# Mutating a nanobody against a Ruminobacter ATP-binding cassette protein

The surface covered by this nanobody was made of helices and neighbouring loops, with lysines and acidic side chains interspersed among hydrophobic ones. It belonged to an ATP-binding cassette domain-containing protein from Ruminobacter, of which the sequence may represent one domain.

Target sequence: MNFNLLPGKVTLVTGCSGSGKSTLLSILCGLLRPDSGKVFYGGDSIYDLDGHGLALLRNAKFGIVPQKCLLMSSLTVRENVMLPALYAGKNEKKVADKCGDLLSCLDIGSLSGRYPGELSGGEMRRVCIARAMINEPEYIFADEPTNDLDENGKKRVLSLLRESAWLGAGVLIVSHDPYAVSYADIKYGMNGGRLL

Starting nanobody: QVQLQESGGGLVQPGGSLRLSCAASGRLSSFYPMSWFRQAPGKEREFVAVANSWGDSTFYADSVQGRFTVSRDDAKNTVYLQMNSLKPEDTAVYYCAIARSLSSARNPDYWGQGTQVTVSA

Predicted structure:
Amino acid sequence: MNFNLLPGKVTLVTGCSGSGKSTLLSILCGLLRPDSGKVFYGGDSIYDLDGHGLALLRNAKFGIVPQKCLLMSSLTVRENVMLPALYAGKNEKKVADKCGDLLSCLDIGSLSGRYPGELSGGEMRRVCIARAMINEPEYIFADEPTNDLDENGKKRVLSLLRESAWLGAGVLIVSHDPYAVSYADIKYGMNGGRLL
Amino acid sequence: QVQLQESGGGLVQPGGSLRLSCAASGRLSSFYPMSWFRQAPGKEREFVAVANSWGDSTFYADSVQGRFTVSRDDAKNTVYLQMNSLKPEDTAVYYCAIARSLSSARNPDYWGQGTQVTVSA
């Protein structure tokens, strides 16, 4: 299949559990090598990079919100969110300011000093989203970003993803949640590993 | 409070070039994306270009892609818009803008006063 993630647009892929949505997302963001075909970023095939180069690309250019949020349990919320930017060598004072802004936008500013073990599933999800966004990535890949959130949390997260597209990001959301439909510019269904 | 001051507008012939500048005062400008919008007579204000907070990515409206270049100088708290190959359709008041958070990107918090660009034969 041919799939093109457009800068400045929110693309939604919907479908039932087991339809291949998460697999598609993992392939496109460089986490799962496809059986066949290629994925291009800036004209280059990303899977032709070694593991090192691919990891650097993902950290610098992609924001990834996996279906299962994994945070470093020994680090606070703030420290988890700042890591990708500090790894990229960004100015620590600016990273701290940006982190505070993102946590505030996600209504979790008060959790900055907490550890992952102290968080609800929905709070963990919002921290993962903040971490994915800290570098202002060119592409954002969000796998079921509204899981474990109430209606207000869903609207907050989806609004933030849509606003990232306004600033030029190409945003991919894979979700079964009907709330996501009104935030998408481009919509696909998926069944049996095929886009419809 | 952030203040934005645009300069560099003027009258130019089709095919010409102008460079707009927007100086930001205040601590927050280096922290947020900085963008350009424009408003032609009788039309709604429209997005033109943005430079991200980190200075490592830019994004453009389709109508200006390839002709306009946005850049920023964080040491001077200044964003620039280099406008080449200008067309009469580019005639507008150009505004510099800053959004304090991503949730405000479509509705930036701070706006400059604007600078007029006129492209006429």

Every structure and binding outcome here was a prediction, with no affinity measurements behind it. Residues are numbered sequentially along each chain, not by an antibody scheme.

At the start, the binder's CDR2 loop lay against the target's Lys90 to Lys98 stretch and Ile134 to Glu136, while CDR3 covered the target helix bearing Leu160, Glu163, Trp166 and Leu167. Each round mutated the best design so far and was compared with it.

## Round 1: Asp56→Trp and Arg106→Lys

The binder's Asp56 formed a salt bridge with target Lys90. Its Arg106 formed one with target Glu163, also hydrogen bonding to it through the backbone, resting on Trp166 and lying near the like-charged Arg162.

Computed binding went down sharply, and the pair was dropped. The variant could not be placed reliably. Tryptophan cannot make a salt bridge and lysine lacks arginine's flat guanidinium group, so either could have mattered.

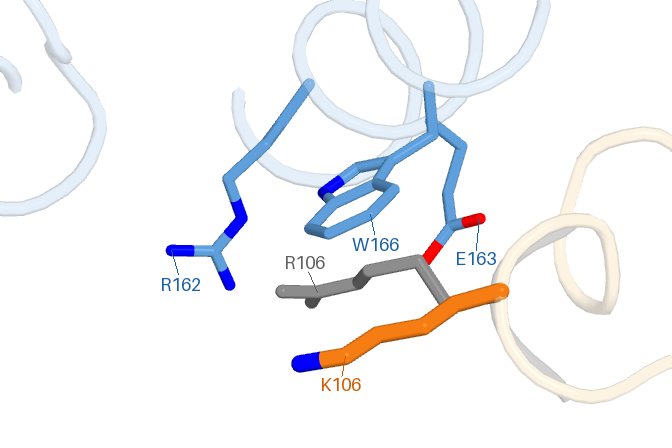
Arg106→Lys beside target Arg162, Glu163 and Trp166, with the old side chain gray, the new one orange and target residues blue. Throughout, dashed lines are the polar contacts of just the one model drawn; the text counts only contacts that most of the models share.

## Round 2: Ala105→His and Arg106→Val

Both positions in CDR3 made backbone hydrogen bonds to target Glu163, and Ala105 also lay against target Trp166 and Leu167.

The modelled interface deteriorated, so neither mutation was kept. The binding geometry was uncertain. Valine lacks arginine's reach and charge, but its effect could not be separated from histidine's.

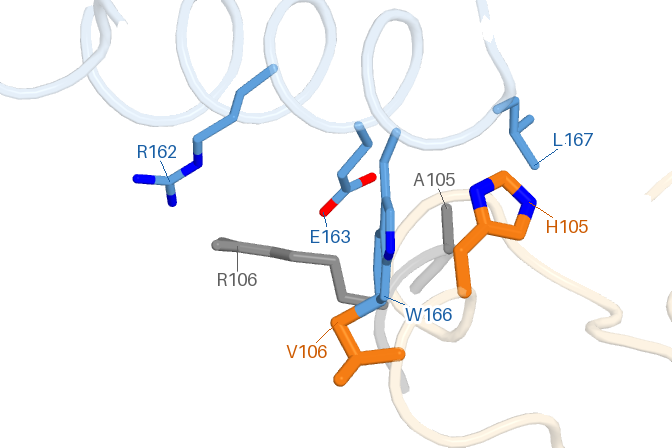
Ala105→His and Arg106→Val near target Arg162, Glu163, Trp166 and Leu167.

## Round 3: Trp54→Gln and Ser101→His

The binder's Trp54 nestled among target Lys90, Lys94, Val95, Lys98, Asn135 and Glu136, hydrogen bonding to the backbone of Ile134. Its Ser101 only grazed target Asp101 and Cys105.

This variant was expected to be a much weaker binder and was discarded. No dependable arrangement emerged, perhaps because glutamine could not cover the surface that the ring had.

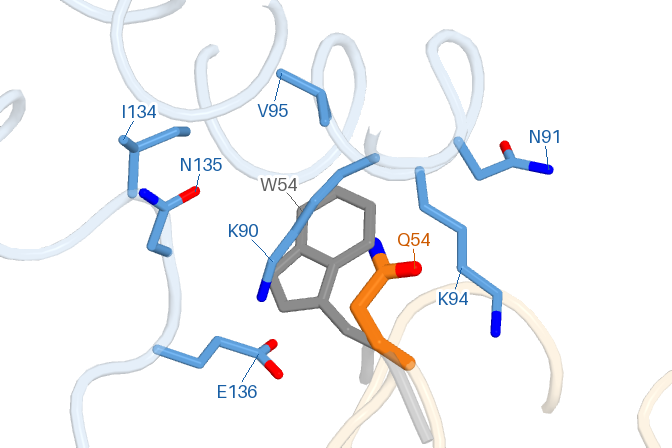
Trp54→Gln among target Lys90, Lys94, Val95, Ile134 and Glu136.

## Round 4: Trp54→Gln and Ala105→Leu

The same replacement of the ring beside target Val95 and Ile134 was paired with enlarging Ala105, which touched target Glu163, Trp166 and Leu167.

Computed binding fell steeply, and the starting design stayed. Placement was again unresolved. Glutamine was common to both rounds, which cast suspicion on it without clearing its partners.

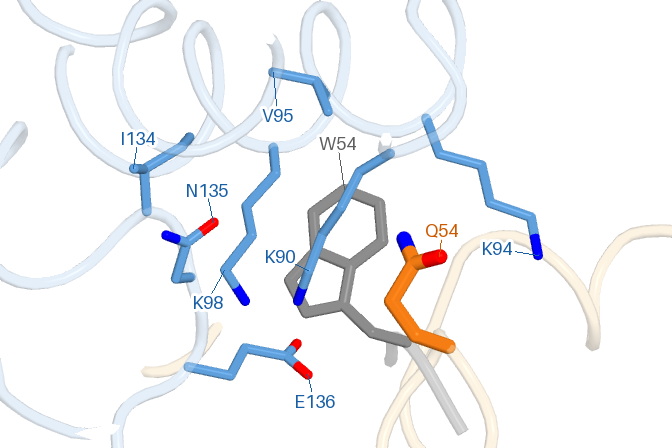
Trp54→Gln with target Lys94, Val95, Lys98 and Ile134.

## Round 5: Ser53→Lys

The binder's Ser53 hydrogen bonded to target Glu136 through both side chain and backbone.

The modelled interface deteriorated badly, and lysine was rejected. Although a positive charge near a glutamate looks attractive, the complex had no well-defined geometry. The position probably needed a short hydrogen-bonding side chain, with little room for a long one.

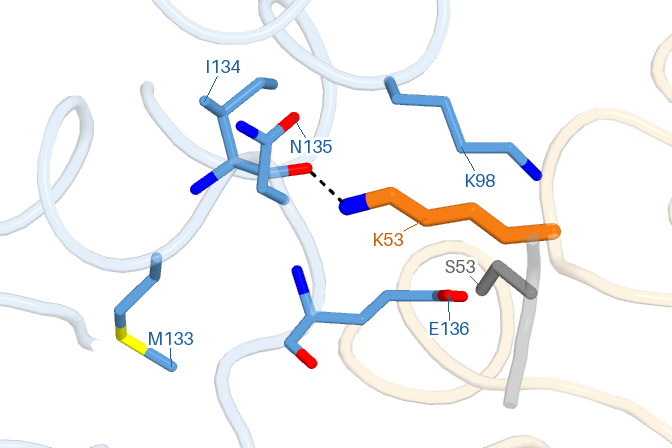
Ser53→Lys near target Lys98, Asn135 and Glu136.

## Round 6: Tyr32→Pro and Ser57→Pro

Both binder residues were peripheral, Tyr32 brushing target Asp101 and Ser57 brushing target Glu138.

The result was expected to be a weaker binder and was set aside. Its position on the target was unclear. Such light contacts did not explain the loss, but proline restricts the backbone and may have distorted either loop.

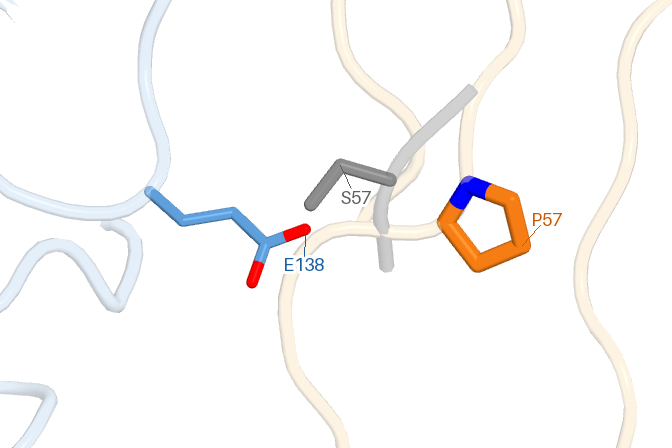
Ser57→Pro beside target Glu138.

## Round 7: Phe31→Glu and Arg106→Pro

The binder's Phe31 leaned on target Asp97 and Lys98, while Arg106 engaged target Glu163 and Trp166.

Computed binding dropped a long way, and both were abandoned. No trustworthy complex resulted. Glutamate may have been repelled by target Asp97, and proline offers neither a charge nor a backbone NH.

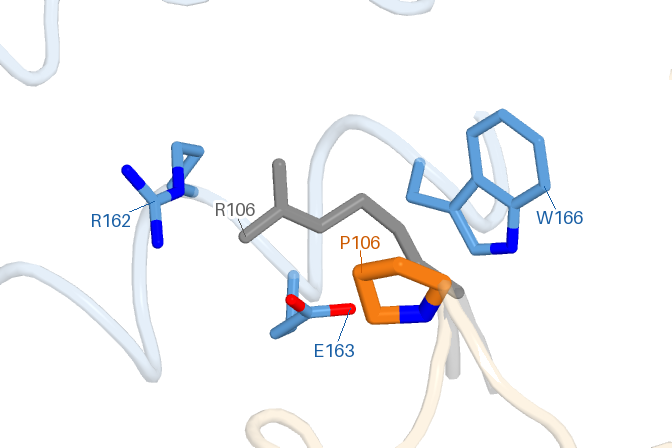
Arg106→Pro, laid onto the earlier design's pose, with target Arg162, Glu163 and Trp166.

## Round 8: Leu102→Val and Ala105→Phe

The binder's Leu102 touched target Met133 and Leu160, and its Ala105 sat against target Glu163, Trp166 and Leu167.

The modelled interface improved, making this the best design so far. Val102 contacted the target's Leu102, Cys105 and Leu160 and made a backbone hydrogen bond to target Asp101, to which binder Ser101 now bonded too. Phe105 retained the backbone bond to target Glu163 and lay against it and Leu167. Together, the mutations seemed to reseat CDR3.

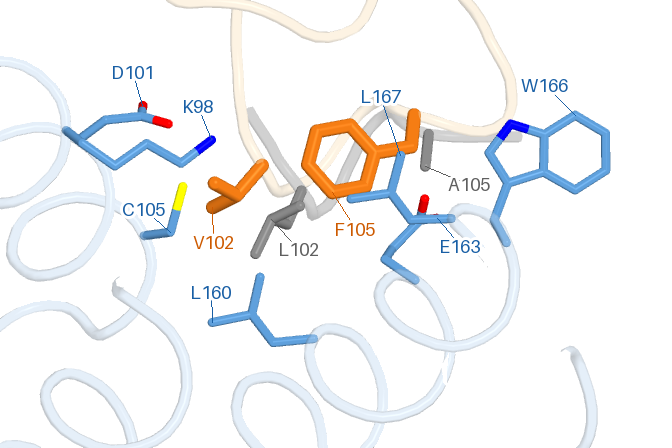
Leu102→Val and Ala105→Phe with target Asp101, Cys105, Leu160, Glu163 and Leu167.

## Round 9: Pro33→Leu

Pro33, in the binder's CDR1, rested against target Leu167.

Computed binding went down markedly, so proline stayed. Leucine still met target Leu167, and binder Val102 now reached it too, while Ser53 gained a backbone bond to target Lys94. However, Val102 lost its contacts with the target's Asp101 and Leu102, and binder Phe59 left target Pro7. The extra bulk probably shifted the binder.

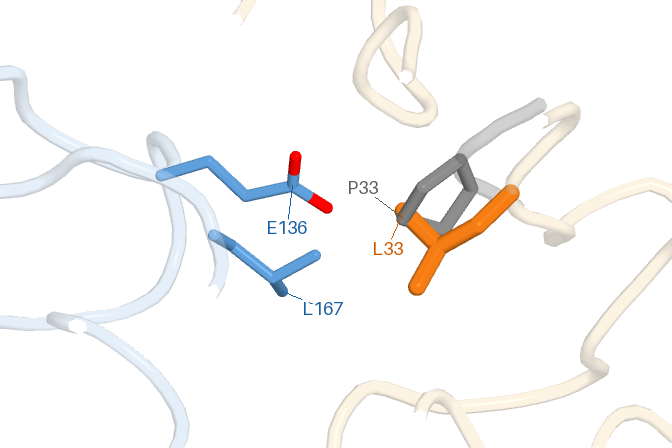
Pro33→Leu beside target Glu136 and Leu167.

## Round 10: Ser103→Asp and Arg106→Asp

The binder's Ser103 skimmed target Cys105, Leu160 and Glu163. Arg106 still touched target Glu163 and Trp166, though without its earlier salt bridge.

A far weaker binder was predicted, and the pair was discarded. It could not be docked with confidence, plausibly because both carboxylates would have faced target Glu163.

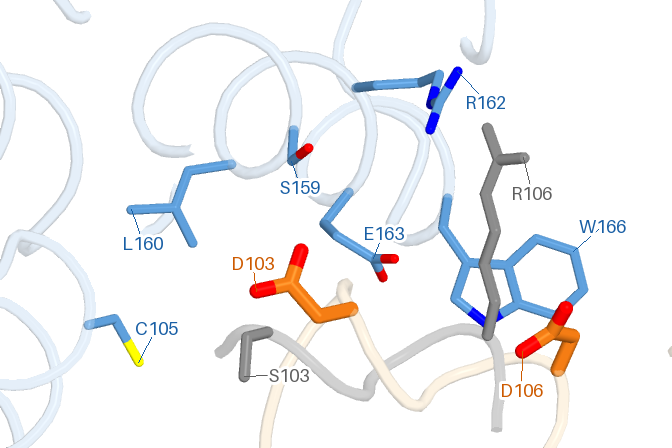
Ser103→Asp and Arg106→Asp, laid onto the earlier design's pose, with target Leu160, Arg162, Glu163 and Trp166.

## Round 11: Ser53→Glu and Ser103→Pro

The binder's Ser53 now hydrogen bonded to target Lys98 as well as Glu136, and Ser103 lay lightly against the helix carrying target Leu160.

The modelled interface deteriorated severely, and both serines remained. The orientation was uncertain. Glutamate, like lysine, may have been too long for position 53, though proline could also have bent CDR3.

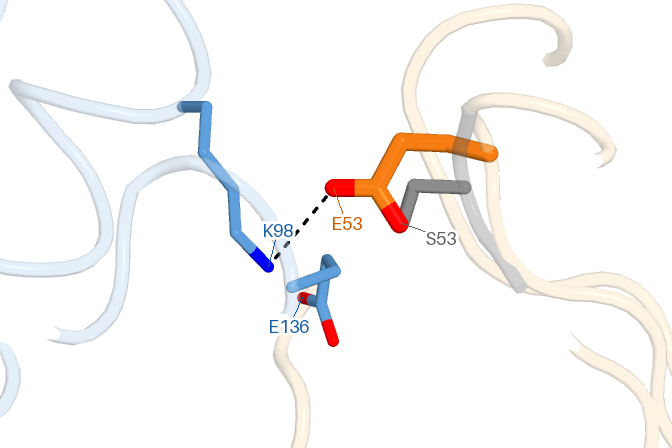
Ser53→Glu near target Lys98 and Glu136.

## Round 12: Phe105→Ala

This reversion kept binder Val102 but removed the ring lying against target Glu163 and Leu167.

Computed binding went down, and phenylalanine was retained. Alanine kept the backbone bond to target Glu163 and touched Leu167, but binder Ser101 and Val102 lost their bonds to target Asp101, and Val102 left the target's Leu102. Phe105 therefore contributed in this background, probably by positioning the rest of CDR3.

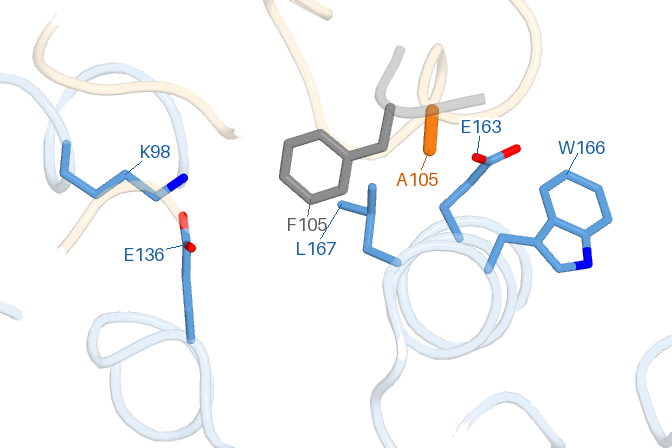
Phe105→Ala with target Glu163, Trp166 and Leu167.

## Round 13: Phe31→Asn and Phe105→Arg

The binder's Phe31 rested on target Lys98, and its Phe105 on target Glu163 and Leu167.

The variant was expected to bind more weakly and was not kept. Asn31 touched target Lys94 and hydrogen bonded to Asp97, while binder Ser30 and Ser53 gained backbone bonds to target Lys94. Arg105 preserved the ring's contacts, yet the bonds from binder Ser101 and Val102 to target Asp101 vanished again. Their loss may have outweighed the gains.

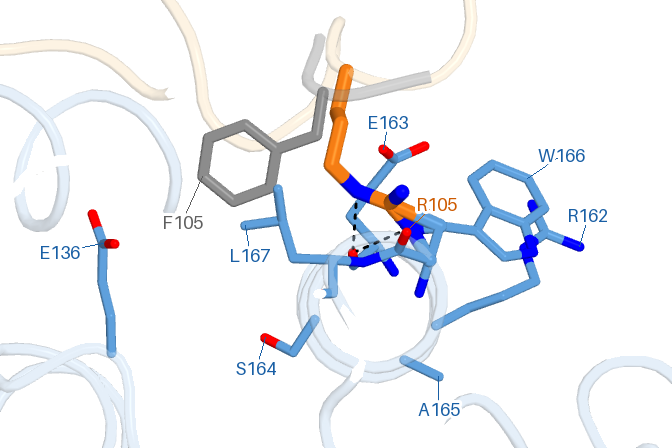
Phe105→Arg with target Glu136, Glu163, Trp166 and Leu167.

## Round 14: Arg100→Tyr and Ser101→Gln

The binder's Arg100 made glancing contact with target Asp101, and its Ser101 hydrogen bonded to that aspartate.

The modelled interface deteriorated, so both were dropped. Tyr100 remained marginal, Gln101 found no lasting partner, and binder Val102 lost its backbone bond to target Asp101. Glutamine may have been too long to bond as serine had, and losing the positive charge could also have hurt.

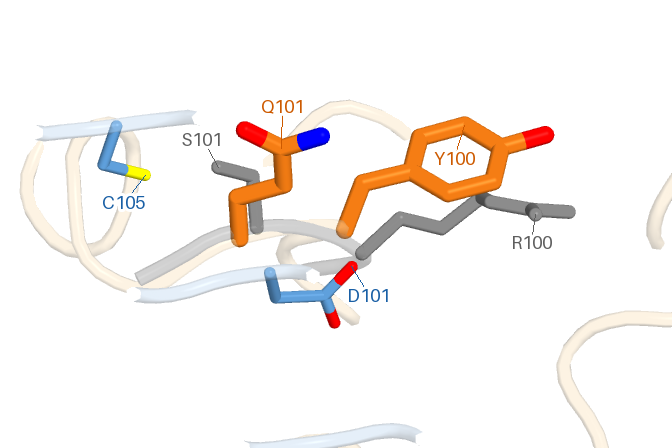
Arg100→Tyr and Ser101→Gln near target Asp101 and Cys105.

## Round 15: Pro33→Ala

The binder's proline against target Leu167 was replaced with a smaller residue.

Computed binding went up, and alanine was carried forward. It scarcely reached target Leu167, so added contact did not explain the gain. Given leucine's result, a small side chain here probably let the surrounding loops settle more easily.

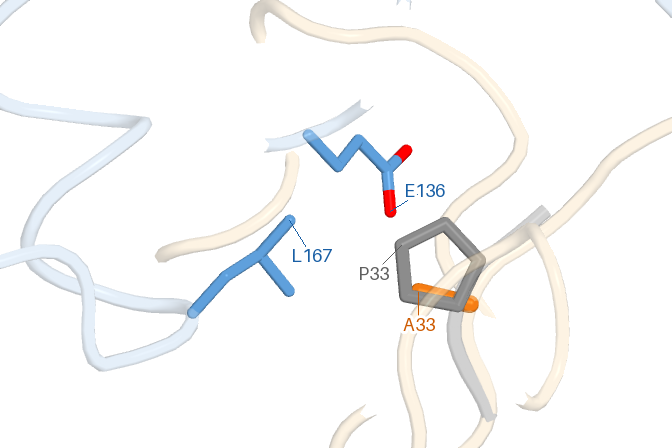
Pro33→Ala beside target Glu136 and Leu167.

## Round 16: Trp54→Tyr and Ser57→Arg

The binder's Trp54 occupied the site around target Val95, bonding to the Ile134 backbone, while Ser57 hardly reached target Glu138.

The pair was expected to give a stronger binder and became the best design so far. Tyr54 preserved tryptophan's contacts, including the hydrogen bond. Arg57 bonded to the backbone of target Glu136 and lay along Glu138. Binder Ser30 also gained contact with target Lys93, and Val102 with target Lys98. Arginine plausibly suited this acidic loop, but neither mutation was tested alone.

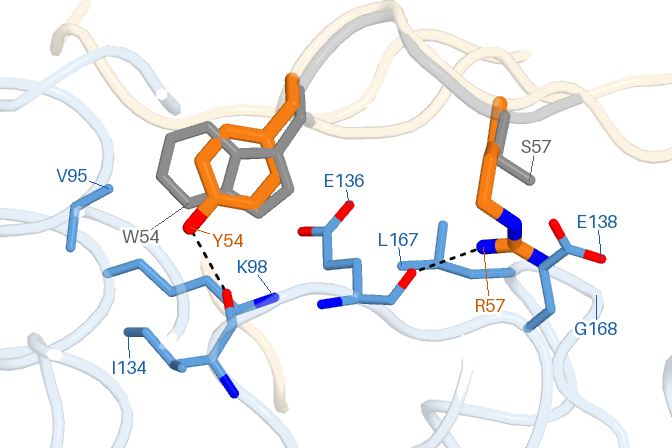
Trp54→Tyr and Ser57→Arg with target Val95, Lys98, Ile134, Glu136 and Glu138.

## Round 17: Tyr54→Leu and Phe105→Pro

The binder's Tyr54 sat among the target lysines and bonded to Ile134, while Phe105 contacted target Glu163 and Leu167.

The modelled interface deteriorated greatly, and both rings were kept. No convincing placement was found. Leucine has no hydrogen-bonding side chain, and proline may have disrupted the backbone bond to target Glu163.

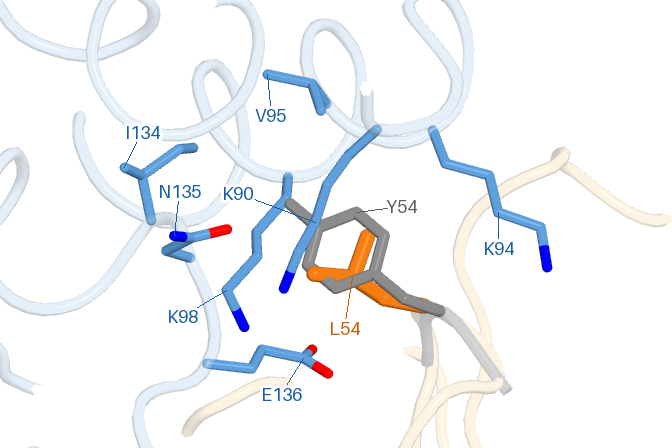
Tyr54→Leu among target Lys90, Lys94, Val95, Lys98 and Ile134.

## Round 18: Tyr54→Glu and Arg106→Met

The binder's Tyr54 was flanked by target Lys90, Lys94 and Lys98, and Arg106 lay on target Glu163 and Trp166.

Computed binding fell heavily, and the pair was rejected. The geometry was undetermined. Charge attraction to the lysines may have been a poor substitute for a ring, although methionine could share the blame.

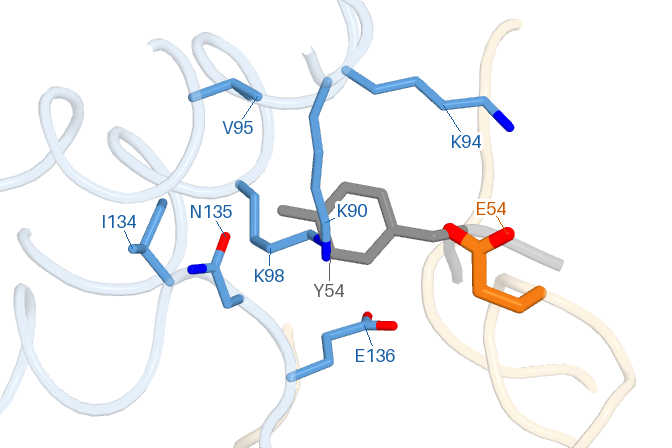
Tyr54→Glu with target Lys90, Lys94, Lys98 and Glu136.

## What this target wants from a binder

The best design overall came from round 16 and carried Pro33→Ala, Trp54→Tyr, Ser57→Arg, Leu102→Val and Ala105→Phe. It was expected to be a much stronger binder than the start, and its interface was predicted with confidence.

Final nanobody: QVQLQESGGGLVQPGGSLRLSCAASGRLSSFYAMSWFRQAPGKEREFVAVANSYGDRTFYADSVQGRFTVSRDDAKNTVYLQMNSLKPEDTAVYYCAIARSVSSFRNPDYWGQGTQVTVSA

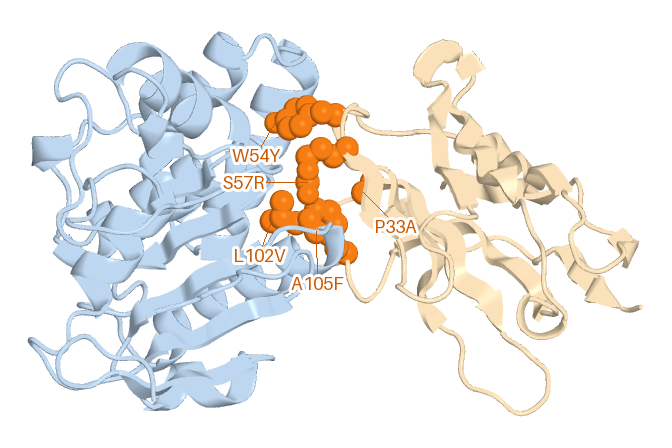
The whole final complex, with the target pale blue, the binder pale orange and side chains that differ from the start as orange spheres.

In CDR2, the predictions favor a hydrogen-bonding aromatic at position 54, set among the target lysines and reaching the Ile134 backbone. They also favor a small serine at 53 against target Glu136, and accommodate arginine at 57 beside Glu138. Binder Asp56 and Asp74 paired with target Lys90 and Lys94, while Val50 and Phe59 covered target Leu167, though none was tested alone.

In CDR3, they favor phenylalanine at 105 against target Glu163 and Leu167, accompanied by Ser101 and a compact hydrophobic Val102, both bonded to target Asp101. Arginine at 106, lying on target Glu163 and Trp166, appears worth keeping. In CDR1, they favor alanine at 33.

The clearest things to avoid are leucine at 33, lysine at 53 and shrinking Phe105 to alanine. Non-aromatic residues at 54, replacements for Arg106, new loop prolines and acids facing target Glu163 also accompanied weaker predicted binding, but always alongside another mutation, so those warnings are less certain.